# Side-chain swaps in a minibinder against spermidine N(1)-acetyltransferase

The binder covers a mixed surface on spermidine N(1)-acetyltransferase from Lactobacillaceae: an aromatic-rich patch where helices meet strands, bordered by loops and charged side chains. All statements about binding here, structures and outcomes alike, come from computation rather than measurement.

Target sequence: MFIGKKVKLSHYHDGDGKKFAEWQWDDAFNNPLSDDMIHPHTAEDWENIFRRSSKSKENVEFTVRKTENNDLVGFVALFDLNIRNHTGELAIGFPKKEDRLKGYGSETLSLILDYGFNNLNMHKIKLTVYPFNTPAVKAYKKNGFTKEGTFKNEVFYDGKWVDIDHYAIFQNDWYASQNEYQ

The 65-residue starting binder: MSVRELRREALQMKRDFKRGIPIDVKGFYYLVERNEELSTDPEEEYDKVYSIIFYILMMRMAGGN

In silico complex, binder last:
Amino acid sequence: MFIGKKVKLSHYHDGDGKKFAEWQWDDAFNNPLSDDMIHPHTAEDWENIFRRSSKSKENVEFTVRKTENNDLVGFVALFDLNIRNHTGELAIGFPKKEDRLKGYGSETLSLILDYGFNNLNMHKIKLTVYPFNTPAVKAYKKNGFTKEGTFKNEVFYDGKWVDIDHYAIFQNDWYASQNEYQ
Amino acid sequence: MSVRELRREALQMKRDFKRGIPIDVKGFYYLVERNEELSTDPEEEYDKVYSIIFYILMMRMAGGN
Repeated sequence: MFIGKKVKLSHYHDGDGKKFAEWQWDDAFNNPLSDDMIHPHTAEDWENIFRRSSKSKENVEFTVRKTENNDLVGFVALFDLNIRNHTGELAIGFPKKEDRLKGYGSETLSLILDYGFNNLNMHKIKLTVYPFNTPAVKAYKKNGFTKEGTFKNEVFYDGKWVDIDHYAIFQNDWYASQNEYQ
Repeated sequence: MSVRELRREALQMKRDFKRGIPIDVKGFYYLVERNEELSTDPEEEYDKVYSIIFYILMMRMAGGN
């Protein structure tokens, strides 16, 4: 099921490209040294990128929308889908700060995991996260992700090298957690 | 430039991005424009390059995980 209490997973809708273009502009405003604003992507460019990316067999991607009014608030995707090993990497984001910390991320995780394990028959879904991103770590743990390791001083962030944590969830563990509710 | 070379460059840029190495913005726009120019043929590899482009744009927009 792609529909949750607060949010639902959907495909690209007409007009979403305009919203992505607006989100891109806000990011460039907050990063004045970025050359991204020399040639910002138009709504049409975003539509083409989304359409063409969705044809790849290496990923699946969804828009995240409010259930109550269909407003676009974010995205979720499984990248690097490996057909042989049944593995993939989760990416999730809510570009506007006003759309964060409202339970949208946790519910989106629940929906994409259901899709990945039930529809795609995935064995393992993985991600990376900064250890200091406490809200994201809490949401991942709440949805059954467990830490597989820490790569020390791996990522350059805000002028210094920081750790990056690797989390994963396995299909069998996910099924076991679902049976507890039934 | 072949689509295989284009994909190789895109993957390297994604690896650098995931490590927090600053994206060469001019190189990124070149990658996007080149893929659009070459993708008039219906080759699956161009769609894979678009998937990498999409990943980078979306994760920058979300503030990076």

The binder's third helix lays Phe54, Leu57, Met58 and Met61 across the patch, which includes target Phe20, Trp46, Phe50 and Phe75. Its first helix supplies salt bridges, and its second meets the target loop around His39. "The parent" always means the best design so far.

## 1. Val25Asn/Asp47Gln

With these swaps, the binder is predicted to hold the target about as firmly as before. Asn25, in helix 2, gives up valine's contact with target Asp35 and hydrogen bonds to the backbone of target Asp36. Gln47, in helix 3, loses the salt bridge to target Arg52. Opposing effects could be cancelling, and the starting design remains the parent.

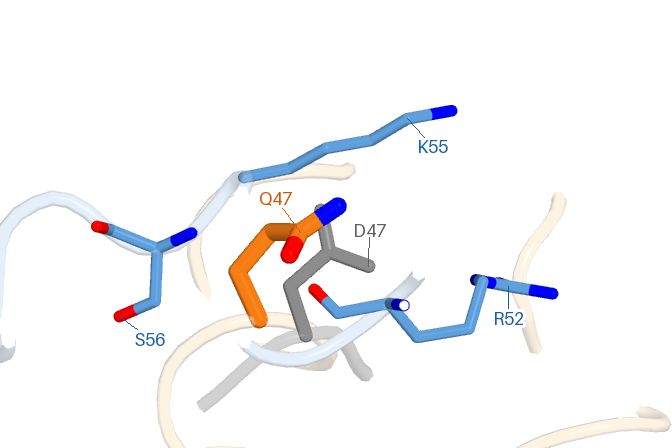
Asp47Gln beside target Arg52, Lys55 and Ser56, with the old side chain gray, the new one orange and target residues blue. Throughout, dashed lines are the polar contacts of just the one model drawn; the text goes by what most predictions agree on, which may be fewer bonds.

## 2. Met58Ile/Met61Asp

Predicted affinity falls far below the parent's. Both methionines lie against the target's aromatic patch, and the variant has no reliable bound structure. Burying a carboxylate there is a plausible cause, although branched isoleucine may also fit poorly.

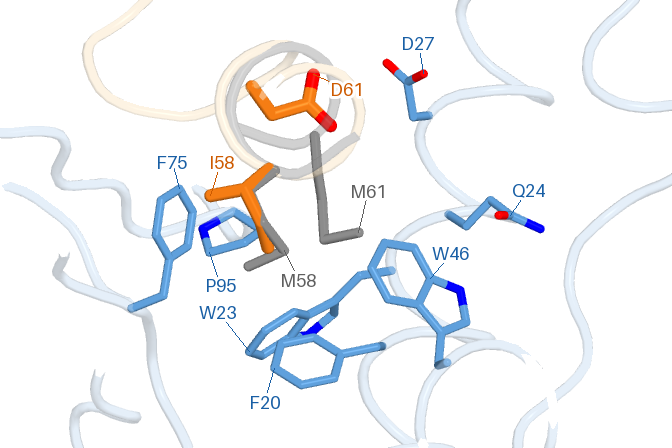
Met58Ile/Met61Asp overlaid on the parent's pose, near target Phe20, Trp23, Trp46 and Phe75.

## 3. Asp47Asn

This variant is predicted to bind much more tightly and becomes the parent. The salt bridge to target Arg52 turns into a neutral hydrogen bond, and the binder shifts, bringing its Lys26 against target His39 and Pro40. The benefit may come from that repositioning more than from the local bond.

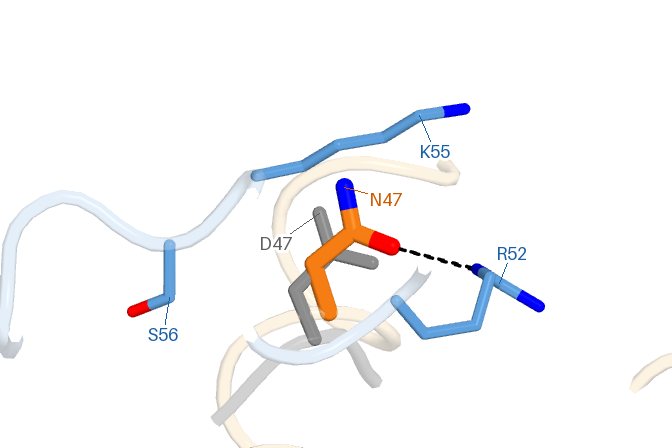
Asp47Asn with target Arg52, Lys55 and Ser56.

## 4. Gly20Ile

This swap is expected to be very detrimental to binding. Gly20, in the loop after helix 1, only grazes target Val155 and Phe156, and the variant cannot be placed with confidence. The loop may need glycine's small size or unusual backbone freedom.

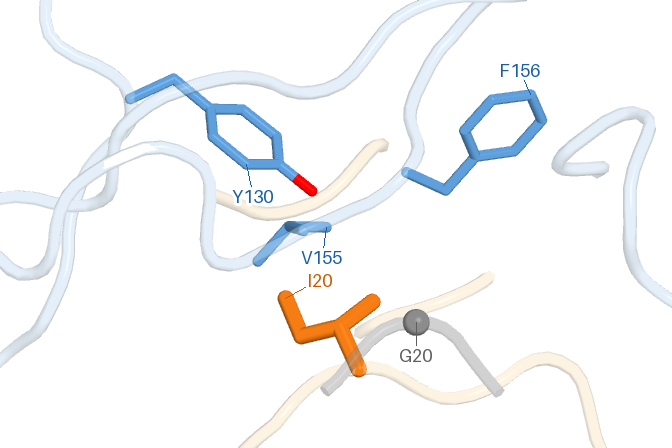
Gly20Ile overlaid on the parent's pose, near target Tyr130, Val155 and Phe156.

## 5. Tyr30Arg

With Tyr30Arg, the modelled grip is about as firm as the parent's, and the swap is not kept. On helix 2, tyrosine's hydrogen bond and packing with target Asp45 give way to a salt bridge. That carboxylate seems to accept either partner.

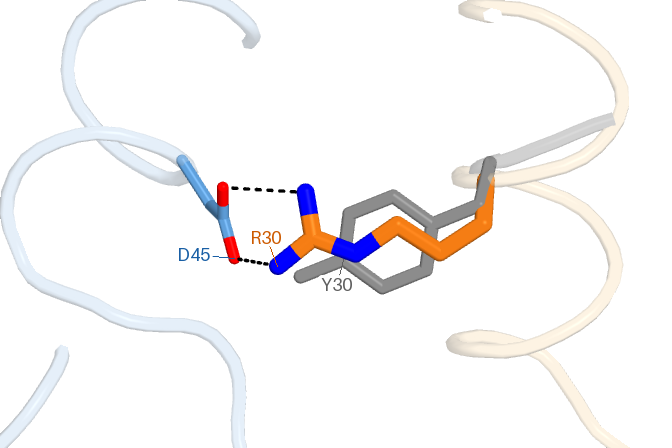
Tyr30Arg with target Asp45.

## 6. Asn47Asp/Tyr55Trp

Computed affinity drops sharply. Asp47 restores the salt bridge to target Arg52, but the binder shifts and its Lys26 leaves target His39 and Pro40. Trp55 still touches target Phe79 but lacks tyrosine's hydrogen bond to target Glu89. Undoing trial 3 could explain much of the loss, so tryptophan's share is unclear.

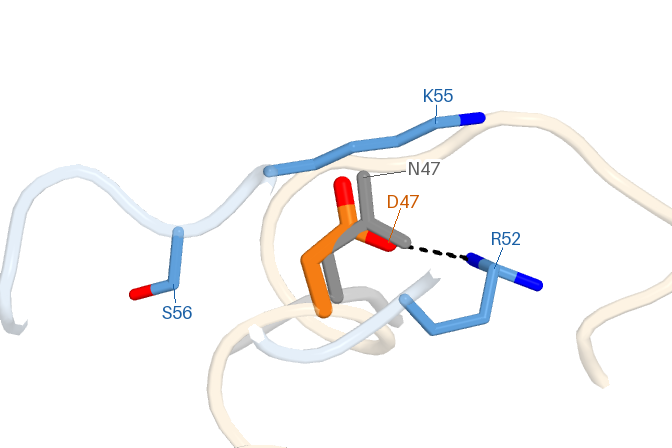
Asn47Asp with target Arg52, Lys55 and Ser56.

## 7. Tyr30Arg/Phe54Val

The variant is expected to bind far more loosely than the parent. Val54 keeps phenylalanine's hydrophobic neighbours but no longer reaches target Glu61, and in the shifted pose Arg30 has no stable partner. Since Tyr30Arg alone is neutral, suspicion falls on valine underfilling the site.

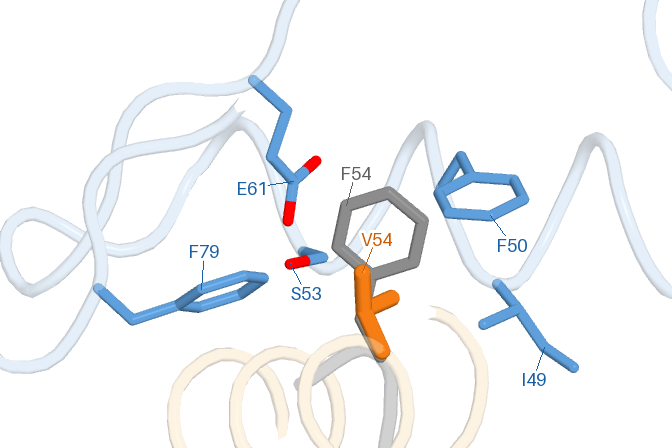
Phe54Val among target Ile49, Phe50, Ser53, Glu61 and Phe79.

## 8. Gly20Leu

Gly20Leu is predicted to harm binding severely. Glycine's light touch on target Val155 and Phe156 again gives way to an uncertain placement. Leucine lacks isoleucine's branch next to the backbone, so losing glycine looks like the shared problem.

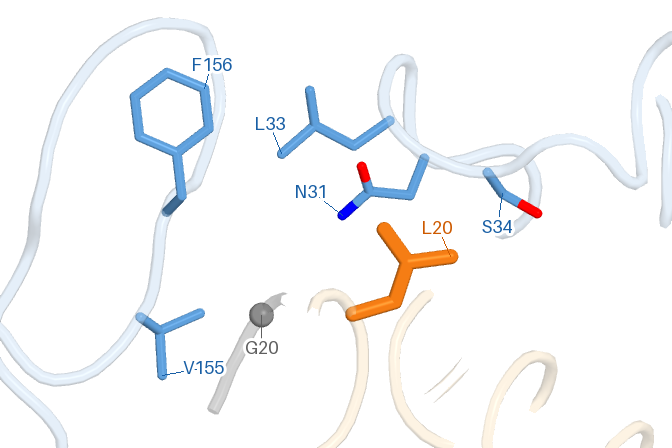
Gly20Leu overlaid on the parent's pose, near target Leu33, Val155 and Phe156.

## 9. Asn47Asp/Ser51Ala

With this pair, the binder is expected to hold on less firmly. Asp47 again pairs with target Arg52, while binder Lys26 loses contacts with the target loop. One helical turn along, Ala51 touches target Glu58 but cannot make serine's hydrogen bond to target Asn59. The reversion alone could account for the decline.

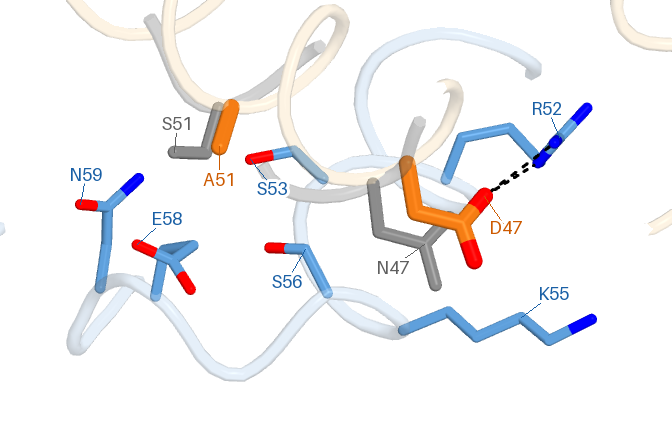
Asn47Asp/Ser51Ala near target Arg52, Ser53, Glu58 and Asn59.

## 10. Val25Asn

Predicted affinity decreases steeply. In the parent, Val25 hydrogen bonds through its backbone to target Asp36, whereas Asn25 hardly meets that loop, and neighbouring Lys26 loses its hold too. Asparagine may disturb how helix 2 sits, which suggests that Gln47 or the different starting pose masks this cost in trial 1.

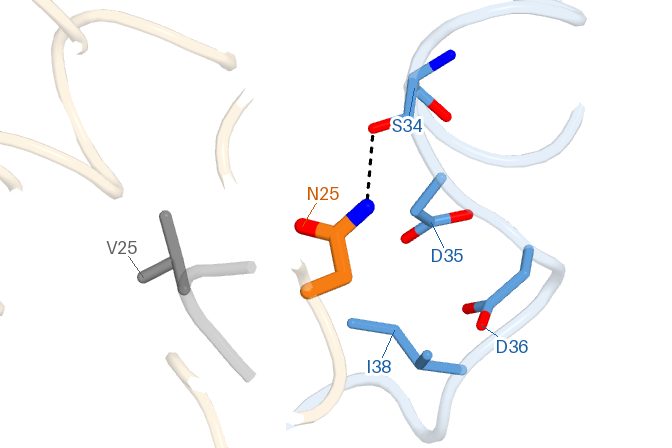
Val25Asn near target Asp35 and Asp36, with the parent overlaid on the new pose.

## 11. Tyr50Arg/Tyr55Arg

Computed binding is much looser, and no trustworthy pose emerges. In the parent's third helix, Tyr50 rests on target Arg52, while Tyr55 contacts target Phe79 and Glu89. Charge repulsion at the first site and lost ring packing at the second are both reasonable guesses.

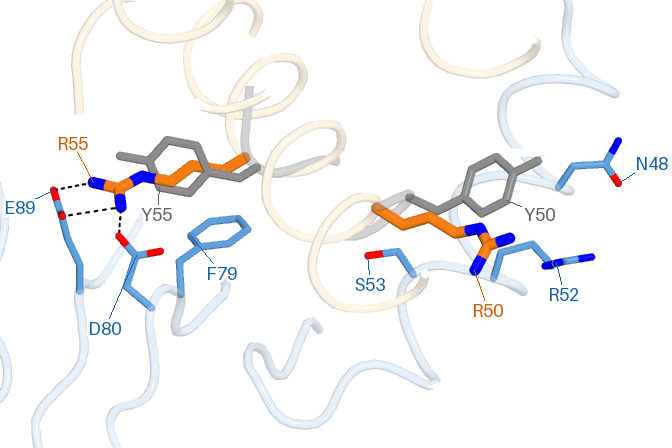
Tyr50Arg/Tyr55Arg near target Arg52, Phe79 and Glu89.

## 12. Val25Asn/Ala62Trp

This pair is computed to be strongly detrimental. Ala62, late in helix 3, touches target Phe75; tryptophan instead reaches target Phe20, Trp23 and Trp46 as the binder shifts. Asn25 again loses the backbone bond to target Asp36. Val25Asn is damaging alone, so we learn only that the added aromatic packing fails to rescue it.

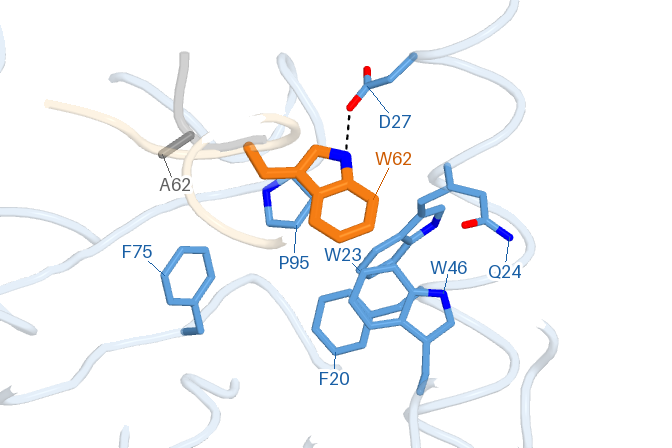
Ala62Trp near target Phe20, Trp23, Trp46 and Phe75, with the parent overlaid on the new pose.

## 13. Lys48Asn

With Lys48Asn, the predicted hold weakens. This helix 3 position still touches target Glu58 and gains hydrogen bonds to it and to target Ser56. Those apparently do not repay the loss of a positive charge beside the glutamate, or of binder Lys26's loop contacts.

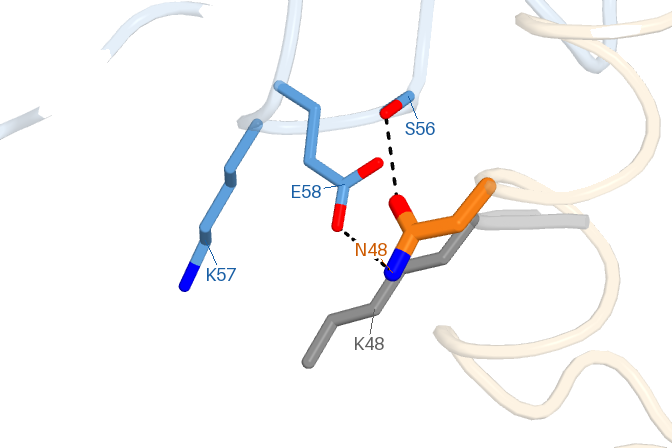
Lys48Asn with target Ser56, Lys57 and Glu58.

## 14. Lys26Trp/Met61Leu

Modelled affinity increases, and this variant becomes the parent. Where Lys26 lies along target His39, Pro40 and His41, Trp26 hydrogen bonds to His41 and extends onto target Gln24, Asp45 and Trp46. Leu61 stays in the aromatic patch, exchanging target Pro95 for Gln24 and Trp46. Better packing around Trp46 is a plausible reason, and either swap could be responsible.

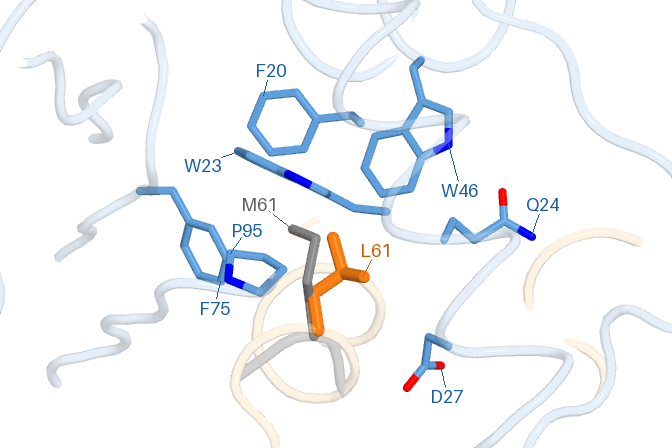
Met61Leu among target Phe20, Trp23, Gln24, Trp46, Phe75 and Pro95.

## 15. Asp24Leu/Trp26Gly

This binder is predicted to be far looser than its parent, with no dependable pose. Loop residue Asp24 only brushes target His39, whereas Trp26 packs broadly between target His41 and Trp46. Glycine removes that ring and tends to destabilize helices, making it the likelier, though unproven, cause.

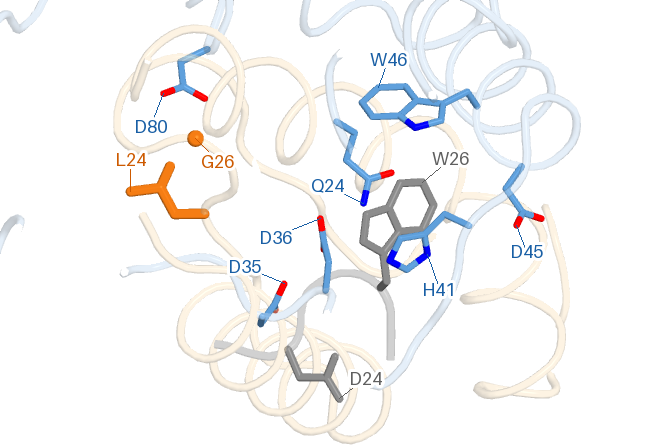
Asp24Leu/Trp26Gly overlaid on the parent's pose, near target Asp35, His41 and Trp46.

## 16. Phe54His/Leu57His

The two histidines are expected to impair binding. His54 keeps phenylalanine's neighbours and adds hydrogen bonds to target Ser53 and Glu61. His57 retains target Trp46 but loses target Ile49. Stripping water from polar rings at this greasy surface may cost more than the new bonds return.

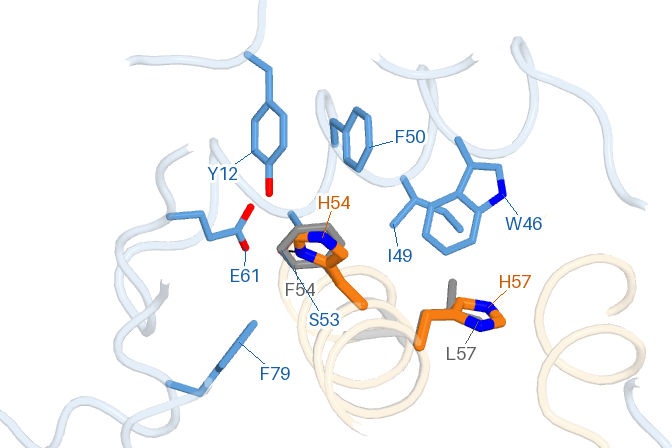
Phe54His/Leu57His near target Trp46, Ile49, Ser53 and Glu61.

## 17. Tyr50Leu/Asn65Asp

With these swaps, the binder is predicted to hold the target less firmly. Leu50 still leans on target Arg52. At the binder's C-terminus, Asn65 skims the target strands around Ile92 and Thr128, while Asp65 only grazes target Tyr130. The added charge or the lost ring may matter; the contacts do not settle which.

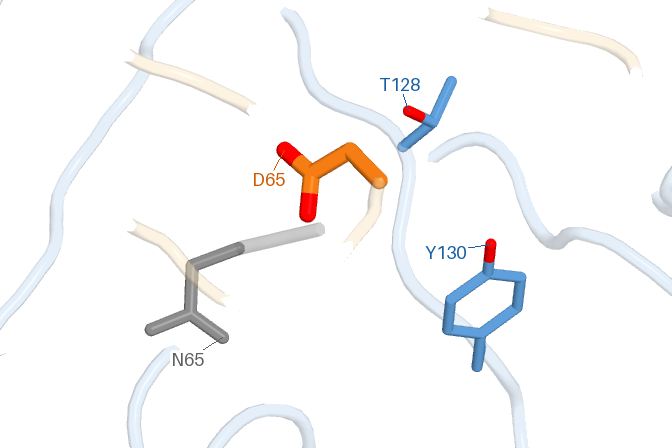
Asn65Asp near target Thr128 and Tyr130, with the parent overlaid on the new pose.

## 18. Phe54Leu/Asn65Gln

The variant is predicted to bind more tightly than the parent, and both swaps are kept. Leu54 touches the same target residues as phenylalanine, including Glu61. Gln65, one methylene longer than asparagine, hydrogen bonds to the backbone of target Ile92 and Thr128, while its own backbone bonds to target Tyr130 and Asn133. Anchoring the tail is an appealing explanation, but neither swap is tested alone.

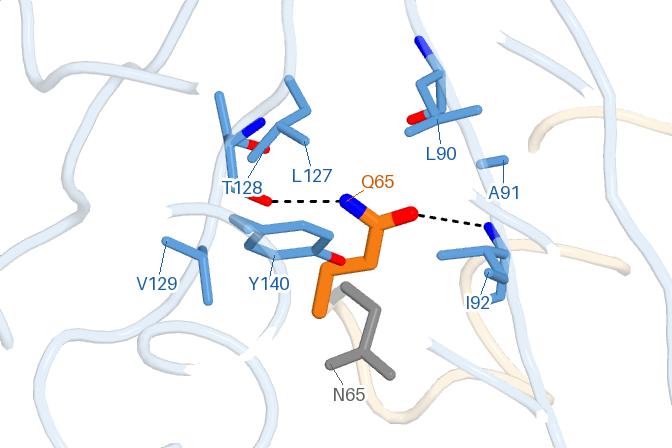
Asn65Gln near target Ile92, Thr128 and Tyr140.

## What this target wants from a binder

The best design comes from trial 18 and carries Lys26Trp/Asp47Asn/Phe54Leu/Met61Leu/Asn65Gln. Its predicted binding is far better than the starting design's.

Final sequence: MSVRELRREALQMKRDFKRGIPIDVWGFYYLVERNEELSTDPEEEYNKVYSIILYILMMRLAGGQ

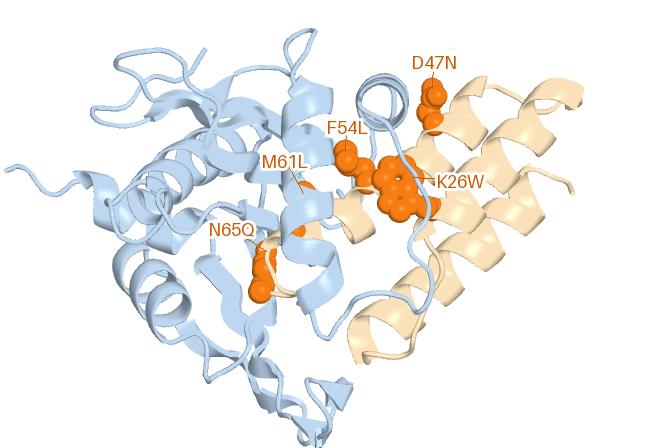
The final complex, with the target pale blue, the binder pale orange and side chains that differ from the start as orange spheres.

The predictions favor a hydrophobic face on binder helix 3, with Leu54, Leu57, Met58 and Leu61 covering the aromatic patch. At its edge, the clearest single preference is asparagine over aspartate at position 47, facing target Arg52. Lysine is preferred to asparagine at 48, and Tyr50, Ser51 and Tyr55 remain, though none is tested separately.

Elsewhere on the binder, the predictions favor keeping Gly20 and Val25. The best design also has a large aromatic at 26 and a glutamine at 65 that reaches the target's backbone, each supported only as part of a pair.

The predictions argue against bulk at 20, asparagine at 25, and combinations that put charged, polar or undersized side chains on the hydrophobic face. An extra salt bridge or hydrogen bond is not enough by itself, so check what a swap does to the seating of the whole binder.